# Mutating a minibinder against ORF084 of Staphylococcus phage Twort

Target, ORF084: MSKLDLLKDIDIVEYLEERDVVEGVVGKHNVTVRKVLDSEYVITVEGVKYEKVEGFDLLVELYQIKYFTKEDMNKKLEKISSDIQKVKLEKELREELNSLLKGIEENLVHIKALLLTSEEQGYTQNLFKLNTGYESIKIMNDIIKFIKHK

Starting binder: MTAEEERELARLVFRAAVSAEGEEFIENHPEIEETFPELAELMYAEPETLEEGRALIRRRRELLREFEARRAAQ

The predicted pose of the binder on its target:
């Protein structure tokens, strides 16, 4: 039975305007989102209550769940940075990876700030940028894994 | 490094570079495939070597500057 993908199949904020709850998937996780007030939501991941979020933070939190469970994003980025320094690489490639990581970090900070202050006209575009930024972090981690296992 | 290993690494690095600039505009700007097809096609490039990947990254940056210049002129 195919499950509803809460980020791809619906506009979840619009969907919850007239509904109290939706169940589906976010990435590989079973997720339930319940509206408790007009702009307050409770997210449950794999049956465990996760946290209460407000307004536009709902989508930011769901994208974080898609790519990273409840882990601290800053710790993830610090680990990738540390791994780039530790793995055996040519100097030029290491510098290229560090530059890419720095660009990803700066872009994510900018996009999150835009989402917190965005009017609805730019919101969808900034969500695509956020998803691309999180995908970049996943790709950086895959590069580290590839180098470590060759 | 084997040629297969270099190809996989080059493709991962290129994809990271494309994603790091927040460039997933193709889905939101379908007109790009008609009006700027080289930029649209480059988003799906698959380099075979690290050197080729770097050249593609440079070419992509040139095309992005052209795209932004065209939008600013409208």

Nothing was measured at the bench: all structures and effects on binding are model predictions.

## 1. Mutant E27Q

E27Q left predicted affinity essentially unchanged from the starting binder, which remained the reference, the best design so far. Glu27, in the binder's second helix, only grazed the target's Phe128, and glutamine did the same. Removing a charge from so marginal a contact apparently mattered little.

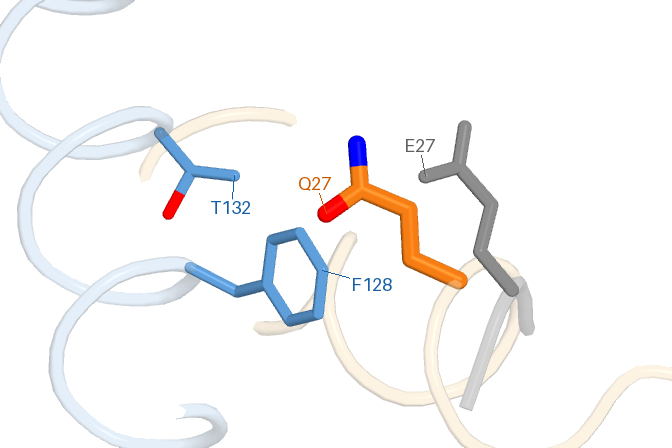
E27Q beside target Phe128 and Thr132, with the old side chain in gray, the new one in orange and target residues in blue. Here and below, any dashes link polar atoms that lie close in one sampled model; the text counts only contacts that most of the models share.

## 2. Mutant L12S/F25N

With L12S/F25N, predicted affinity fell sharply, and the model could no longer place the binder reliably. Leu12, in the binder's first helix, had rested against the target's Ile143, a hydrophobic contact that small, polar serine is poorly suited to make. Binder Phe25 had no consistent target partner but may have supported the fold. Either mutation could have been responsible, and neither was kept.

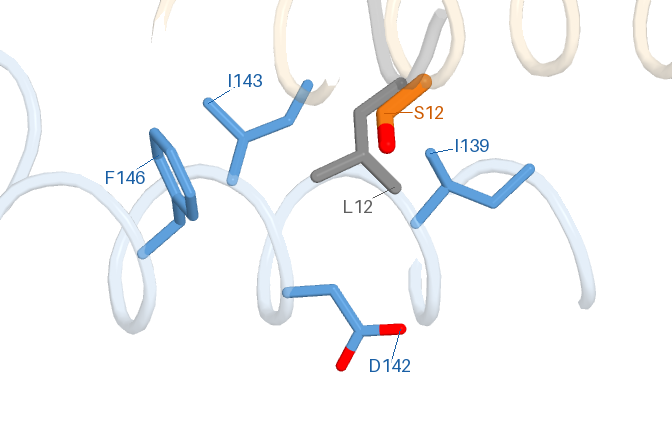
L12S, laid onto the reference pose, with target Ile139, Asp142, Ile143 and Phe146.

## 3. Mutant E5Y/E23S

Computed binding went up with E5Y/E23S, making this mutant the new reference. Near the start of the binder's first helix, Glu5 had touched the target's Phe146; tyrosine kept that contact and reached Lys150 too. An aromatic ring can lie against both another ring and a lysine's hydrocarbon stem, which may have helped.

In a binder loop, Ser23 gave up glutamate's faint contact with target Thr132. Binder Ala20 also lost its backbone hydrogen bond to target Ser136. The gain could be credited only to the pair.

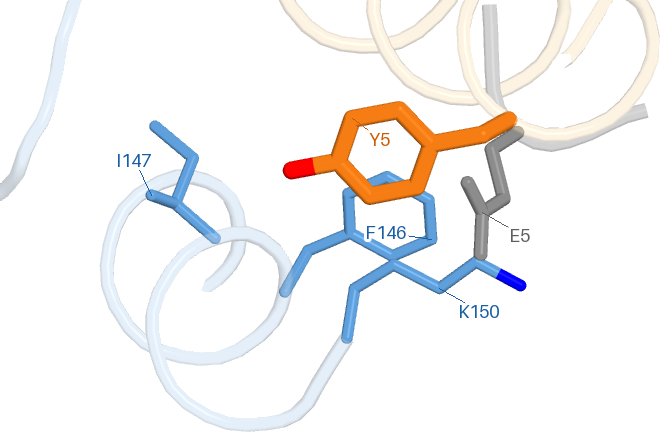
E5Y with target Phe146, Ile147 and Lys150.

## 4. Mutant L9W/S19A

L9W/S19A produced a large decrease in predicted affinity and was discarded. In the binder's first helix, Leu9 had nestled among the target's Leu93, Phe146 and Ile147, while Ser19 had touched target Ser136 and hydrogen-bonded to the backbone of Thr132. Tryptophan may have been too bulky, and alanine lacks the hydroxyl for that bond. With no trustworthy complex to inspect, the two effects could not be separated.

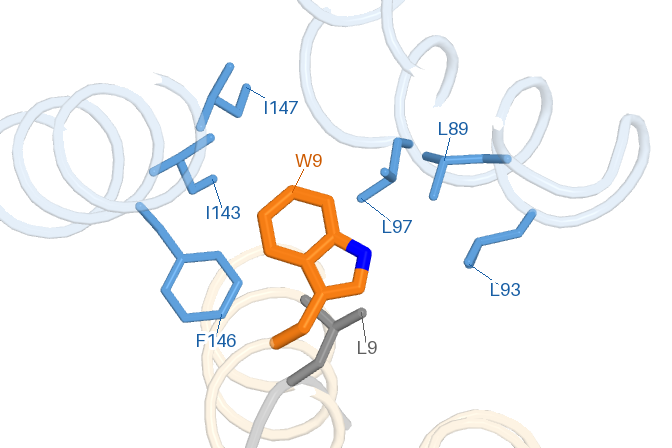
L9W with target Leu89, Leu93, Leu97, Ile143, Phe146 and Ile147.

## 5. Mutant E27Y

Computed binding held steady with E27Y, so the reference stood. The binder's Glu27 lay against target Phe128 in this background, and tyrosine did likewise. Offering one aromatic ring to another brought no evident benefit.

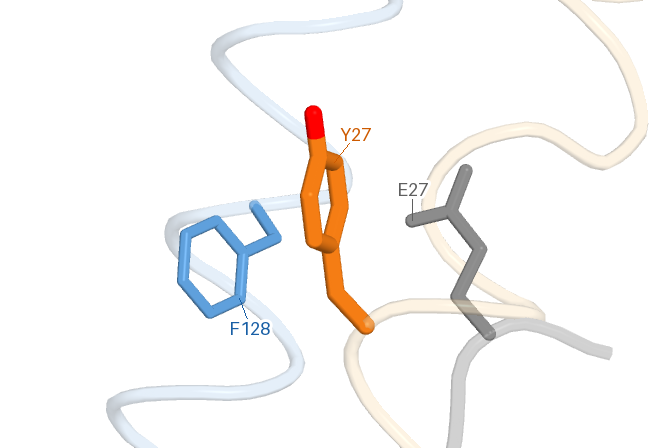
E27Y next to target Phe128.

## 6. Mutant L12K

Predicted affinity rose with L12K, which was carried forward. Like leucine, the binder's new lysine lay against target Ile143 and Phe146, plausibly using its long hydrocarbon stem while leaving its charged tip in water.

The contacts changed elsewhere. Binder Val13 gained target Leu93 and Leu97, and binder Ala17 gained Leu100. Meanwhile, binder Ala16 lost its hold on target Ile139, and binder Ser19 lost its Thr132 hydrogen bond and its packing against Ser136. The benefit may therefore have come from a small shift in how the helix sat.

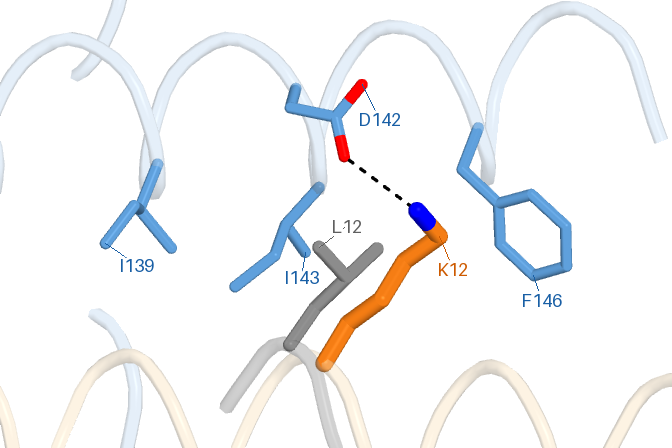
L12K with target Ile139, Asp142, Ile143 and Phe146.

## 7. Mutant A16L/A17V/S19V

A16L/A17V/S19V increased predicted affinity and became the reference. All three positions lay in the binder's first helix. Ala16 had only skimmed the target's Leu100, Ile139, Met140 and Ile143, whereas leucine sat firmly against all four and Ser136. Val17 kept alanine's contact with target Leu100. Val19 traded serine's hydrogen bonds with target Ser136 for contacts with Thr132, Glu135 and Ile139.

Fuller coverage of this largely hydrophobic surface probably explained the gain, though no mutation was tested alone. It outweighed the loss of contacts from binder Val13, Leu50 and Ile57 to target Leu97, Leu93 and Glu96, respectively.

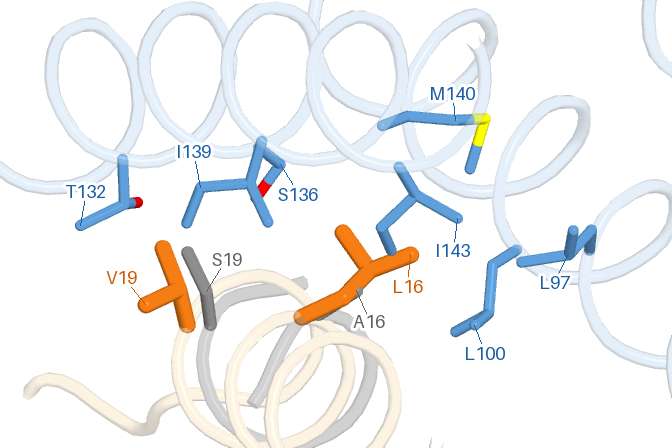
A16L and S19V with target Leu97, Leu100, Thr132, Ser136, Ile139, Met140 and Ile143.

## 8. Mutant V17R/E21D/E24D

Computed binding went down with V17R/E21D/E24D, and the mutant was dropped. Binder Arg17 formed a salt bridge with target Glu96 but abandoned valine's contact with Leu100, and the existing bridge from binder Arg61 to Glu96 disappeared. Binder Glu21 had sat near the like-charged Glu96 while touching Leu100; the shorter aspartate engaged neither. In the second helix, binder Asp24 kept target Phe128 but lost glutamate's salt bridge to Lys129.

The new bridge thus merely replaced another, and uncovering Leu100 may have been costly.

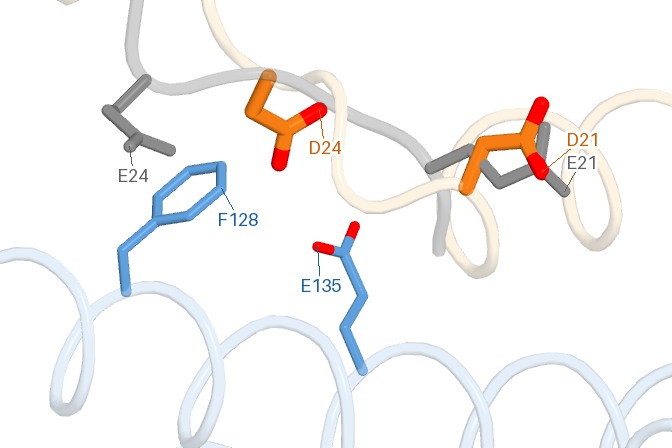
E24D and E21D, with the old binder laid onto the new pose and target Phe128 and Glu135 drawn.

## 9. Mutant E8K/L9E/A20V

Predicted affinity fell steeply for E8K/L9E/A20V, which yielded no dependable binding arrangement and was rejected. Binder Glu8 had touched target Phe146, and binder Ala20 had sat against target Ile104 with a backbone hydrogen bond to Ser136. Replacing binder Leu9 with glutamate meant putting a charge among the target's hydrophobic Leu93, Phe146 and Ile147. That was a likely problem, but charge reversal at position 8 or crowding at 20 could also have contributed.

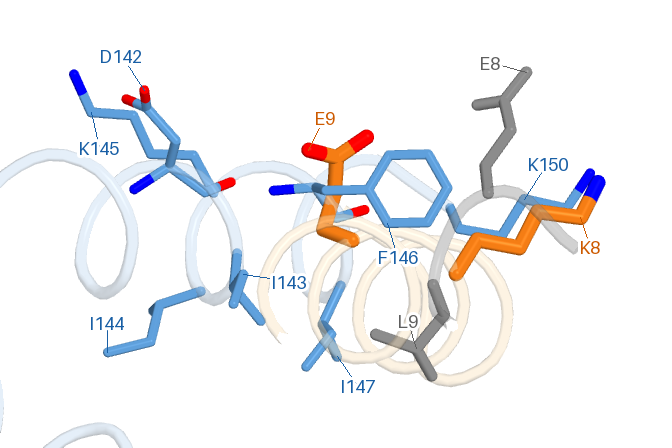
L9E and E8K, laid onto the reference pose, with target Asp142, Ile143, Ile144, Lys145, Phe146, Ile147 and Lys150.

## 10. Mutant K12L

The reversion K12L made no appreciable difference to predicted affinity, and lysine stayed. Both binder residues contacted target Ile143 and Phe146. Lysine's earlier advantage apparently depended on its surroundings, which now included the larger side chains at 16, 17 and 19.

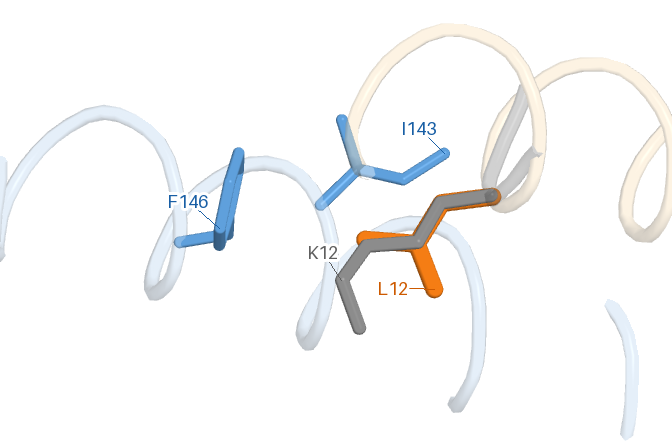
K12L against target Ile143 and Phe146.

## 11. Mutant A20G

A20G was expected to hurt binding severely and was not kept. Glycine preserved the binder's backbone hydrogen bond to target Ser136 but lost alanine's contact with Ile104. Elsewhere, binder Glu24 gained packing against target Lys129, and binder Arg54 lost packing against Glu92. Deleting one methyl group may have left a cavity, and glycine's flexibility may also have loosened the first helix.

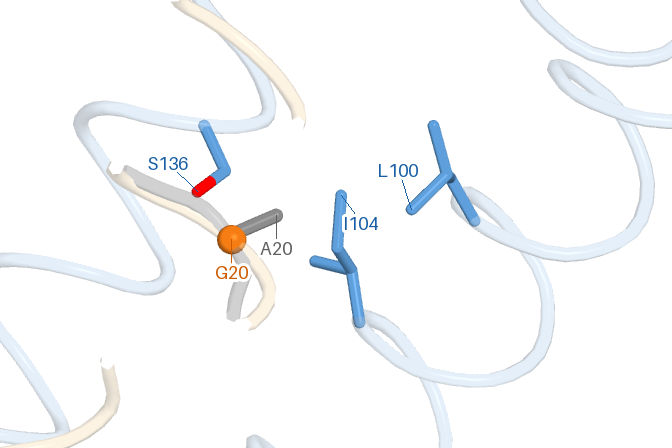
A20G with target Leu100, Ile104 and Ser136.

## 12. Mutant L9F

Predicted affinity decreased with L9F, so leucine was retained. Binder Phe9 kept the contacts with target Leu93, Phe146 and Ile147 and added Leu89 and Ile143. However, binder Val17 lost target Leu100, and binder Arg54, in the fifth helix, lost both its packing and its salt bridge with Glu92. The larger ring seemed to gain local contacts at the expense of the wider fit.

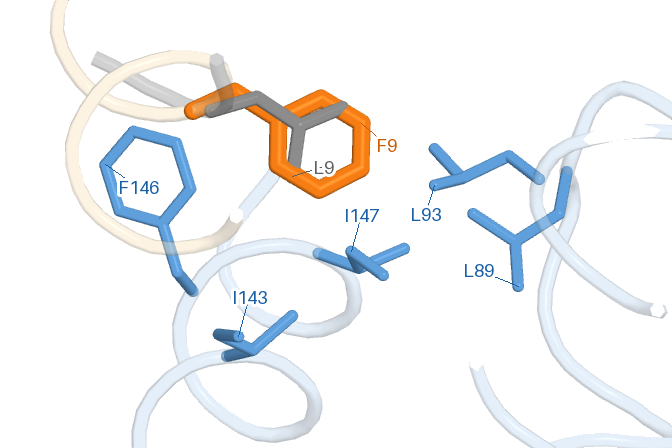
L9F among target Leu89, Leu93, Ile143, Phe146 and Ile147.

## 13. Mutant K12P/L16I

K12P/L16I sent computed binding far down, leaving the binder's placement uncertain and the reference unchanged. Binder Lys12 had covered target Ile143 and Phe146, and Leu16 had filled the patch between target Leu100 and Ile143. Proline lacks the backbone hydrogen that a helix needs, while isoleucine branches closer to the backbone than leucine. A distorted helix was plausible, as was a poorer fit at 16.

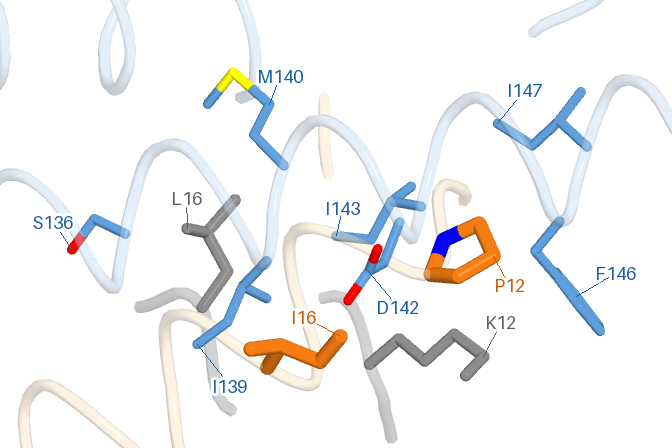
L16I and K12P, laid onto the reference pose, with target Ser136, Ile139, Met140, Asp142, Ile143, Phe146 and Ile147.

## 14. Mutant N28L

With N28L, predicted affinity stayed about level, and the mutation was not adopted. In the binder's second helix, leucine turned asparagine's glancing contact with target Gln125 into a firmer one, while binder Arg54 lost packing against target Glu92. A hydrophobic side chain probably had little to gain from a polar partner.

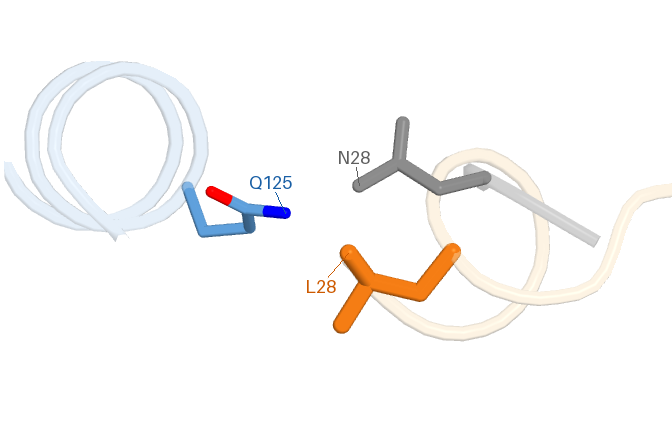
N28L beside target Gln125.

## 15. Mutant E24D/N28S/L50D

A large fall in predicted affinity followed E24D/N28S/L50D, which gave no credible complex and was set aside. Binder Glu24 had touched target Phe128 and paired with Lys129. Binder Asn28 had only brushed target Gln125, as binder Leu50 had Glu90 and Leu93. Aspartate at 50, in the fifth helix, might have repelled Glu90 or weakened the binder's fold, but the contacts did not establish a cause.

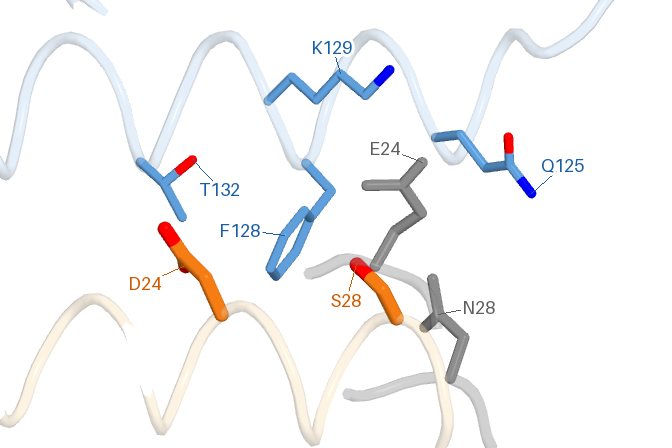
E24D and N28S, laid onto the reference pose, with target Gln125, Phe128, Lys129 and Thr132.

## 16. Mutant E24D

On its own, E24D scarcely moved computed binding, and the reference stood. Binder Asp24 touched target Lys129 but lost both the salt bridge and the Phe128 contact. Those interactions therefore looked dispensable, suggesting that the losses in mutants 8 and 15 involved the accompanying mutations.

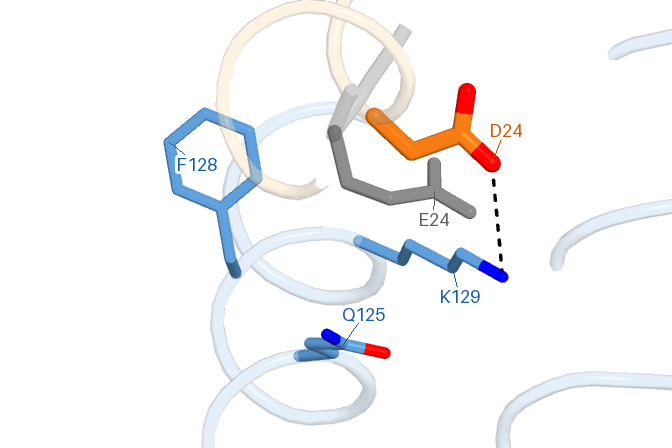
E24D with target Gln125, Phe128 and Lys129.

## 17. Mutant L9V/R54M

Predicted affinity fell with L9V/R54M, and neither mutation was kept. The shorter binder Val9 retained target Phe146 but no longer reached Leu93 or Ile147. Binder Met54 still touched target Glu92 but could not make arginine's salt bridges to Glu90 and Glu92. Binder Glu24 also lost target Phe128.

New contacts from binder Tyr5 to target Ile147 and binder Ser23 to Thr132, plus a bridge from binder Arg58 to Glu92, did not compensate. Underfilling at 9, lost charge at 54 or both could have been the cause.

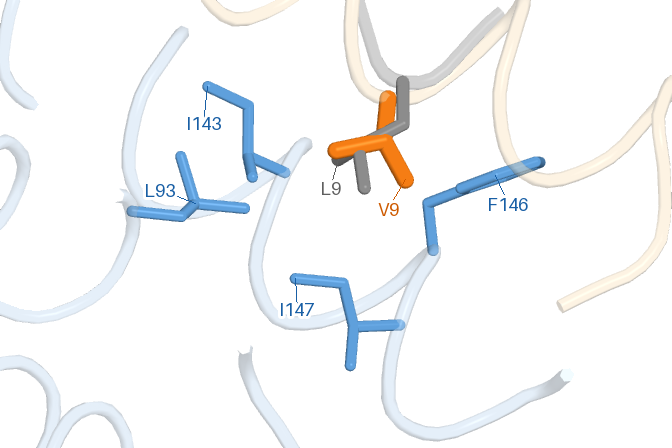
L9V with target Leu93, Ile143, Phe146 and Ile147.

## 18. Mutant Y5M

Y5M was roughly neutral for predicted affinity, so tyrosine remained. Binder Met5 kept the contact with target Lys150 and lost the one with Phe146, suggesting that an aromatic ring was not essential here.

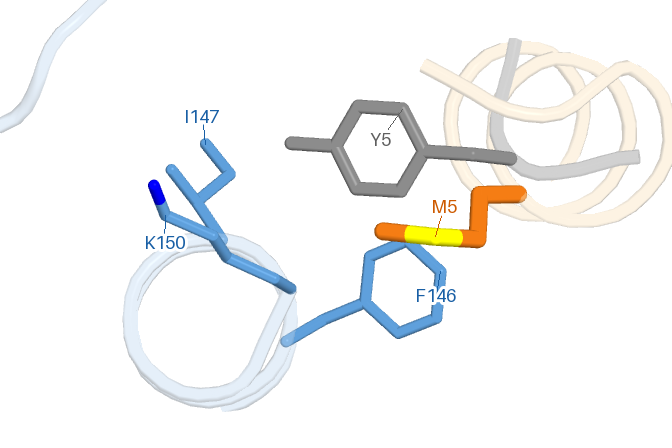
Y5M with target Phe146, Ile147 and Lys150.

## The final design and what the target favors

The best design was mutant 7, carrying E5Y/L12K/A16L/A17V/S19V/E23S. Its predicted affinity was far above that of the starting binder, and its interface was modelled with confidence.

Final binder: MTAEYERELARKVFRLVVVAEGSEFIENHPEIEETFPELAELMYAEPETLEEGRALIRRRRELLREFEARRAAQ

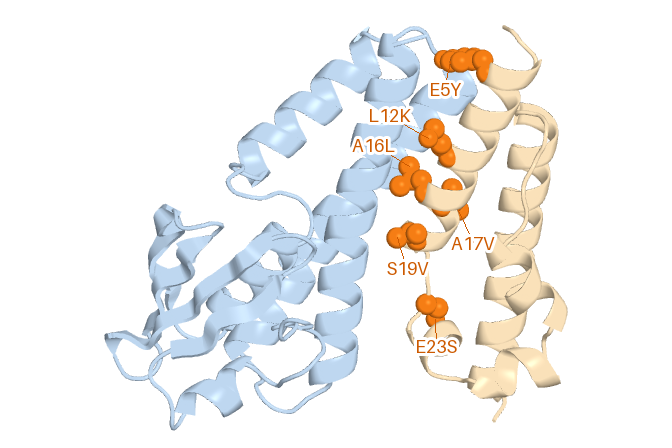
The final complex, with the target in pale blue, the binder in pale orange and side chains that differ from the start as orange spheres.

The predictions favored an intact first helix in the binder, fitted closely to the target's hydrophobic surface. They preferred leucine at binder position 9, against target Leu93, Phe146 and Ile147, and alanine at 20, against Ile104. Binder Leu16, Val17 and Val19 were favored as a set, covering the region around target Leu100, Ile139, Met140 and Ile143. Position 12 accepted lysine or leucine over target Ile143 and Phe146, and position 5 accepted tyrosine or methionine beside Lys150.

Binder Arg54 and Arg61 complemented the target's acidic Glu90, Glu92 and Glu96, although their individual worth was not isolated. Binder positions 24, 27 and 28 tolerated single mutations without offering a gain.

The clearest things to avoid were glycine at binder position 20 and phenylalanine at 9. Combinations containing tryptophan, glutamate or valine at 9, serine or proline at 12, arginine at 17 or aspartate at 50 were also disfavored, with less certainty about the culprit. Overall, the predictions favored side chains sized to their sites over those that simply touched more of the target.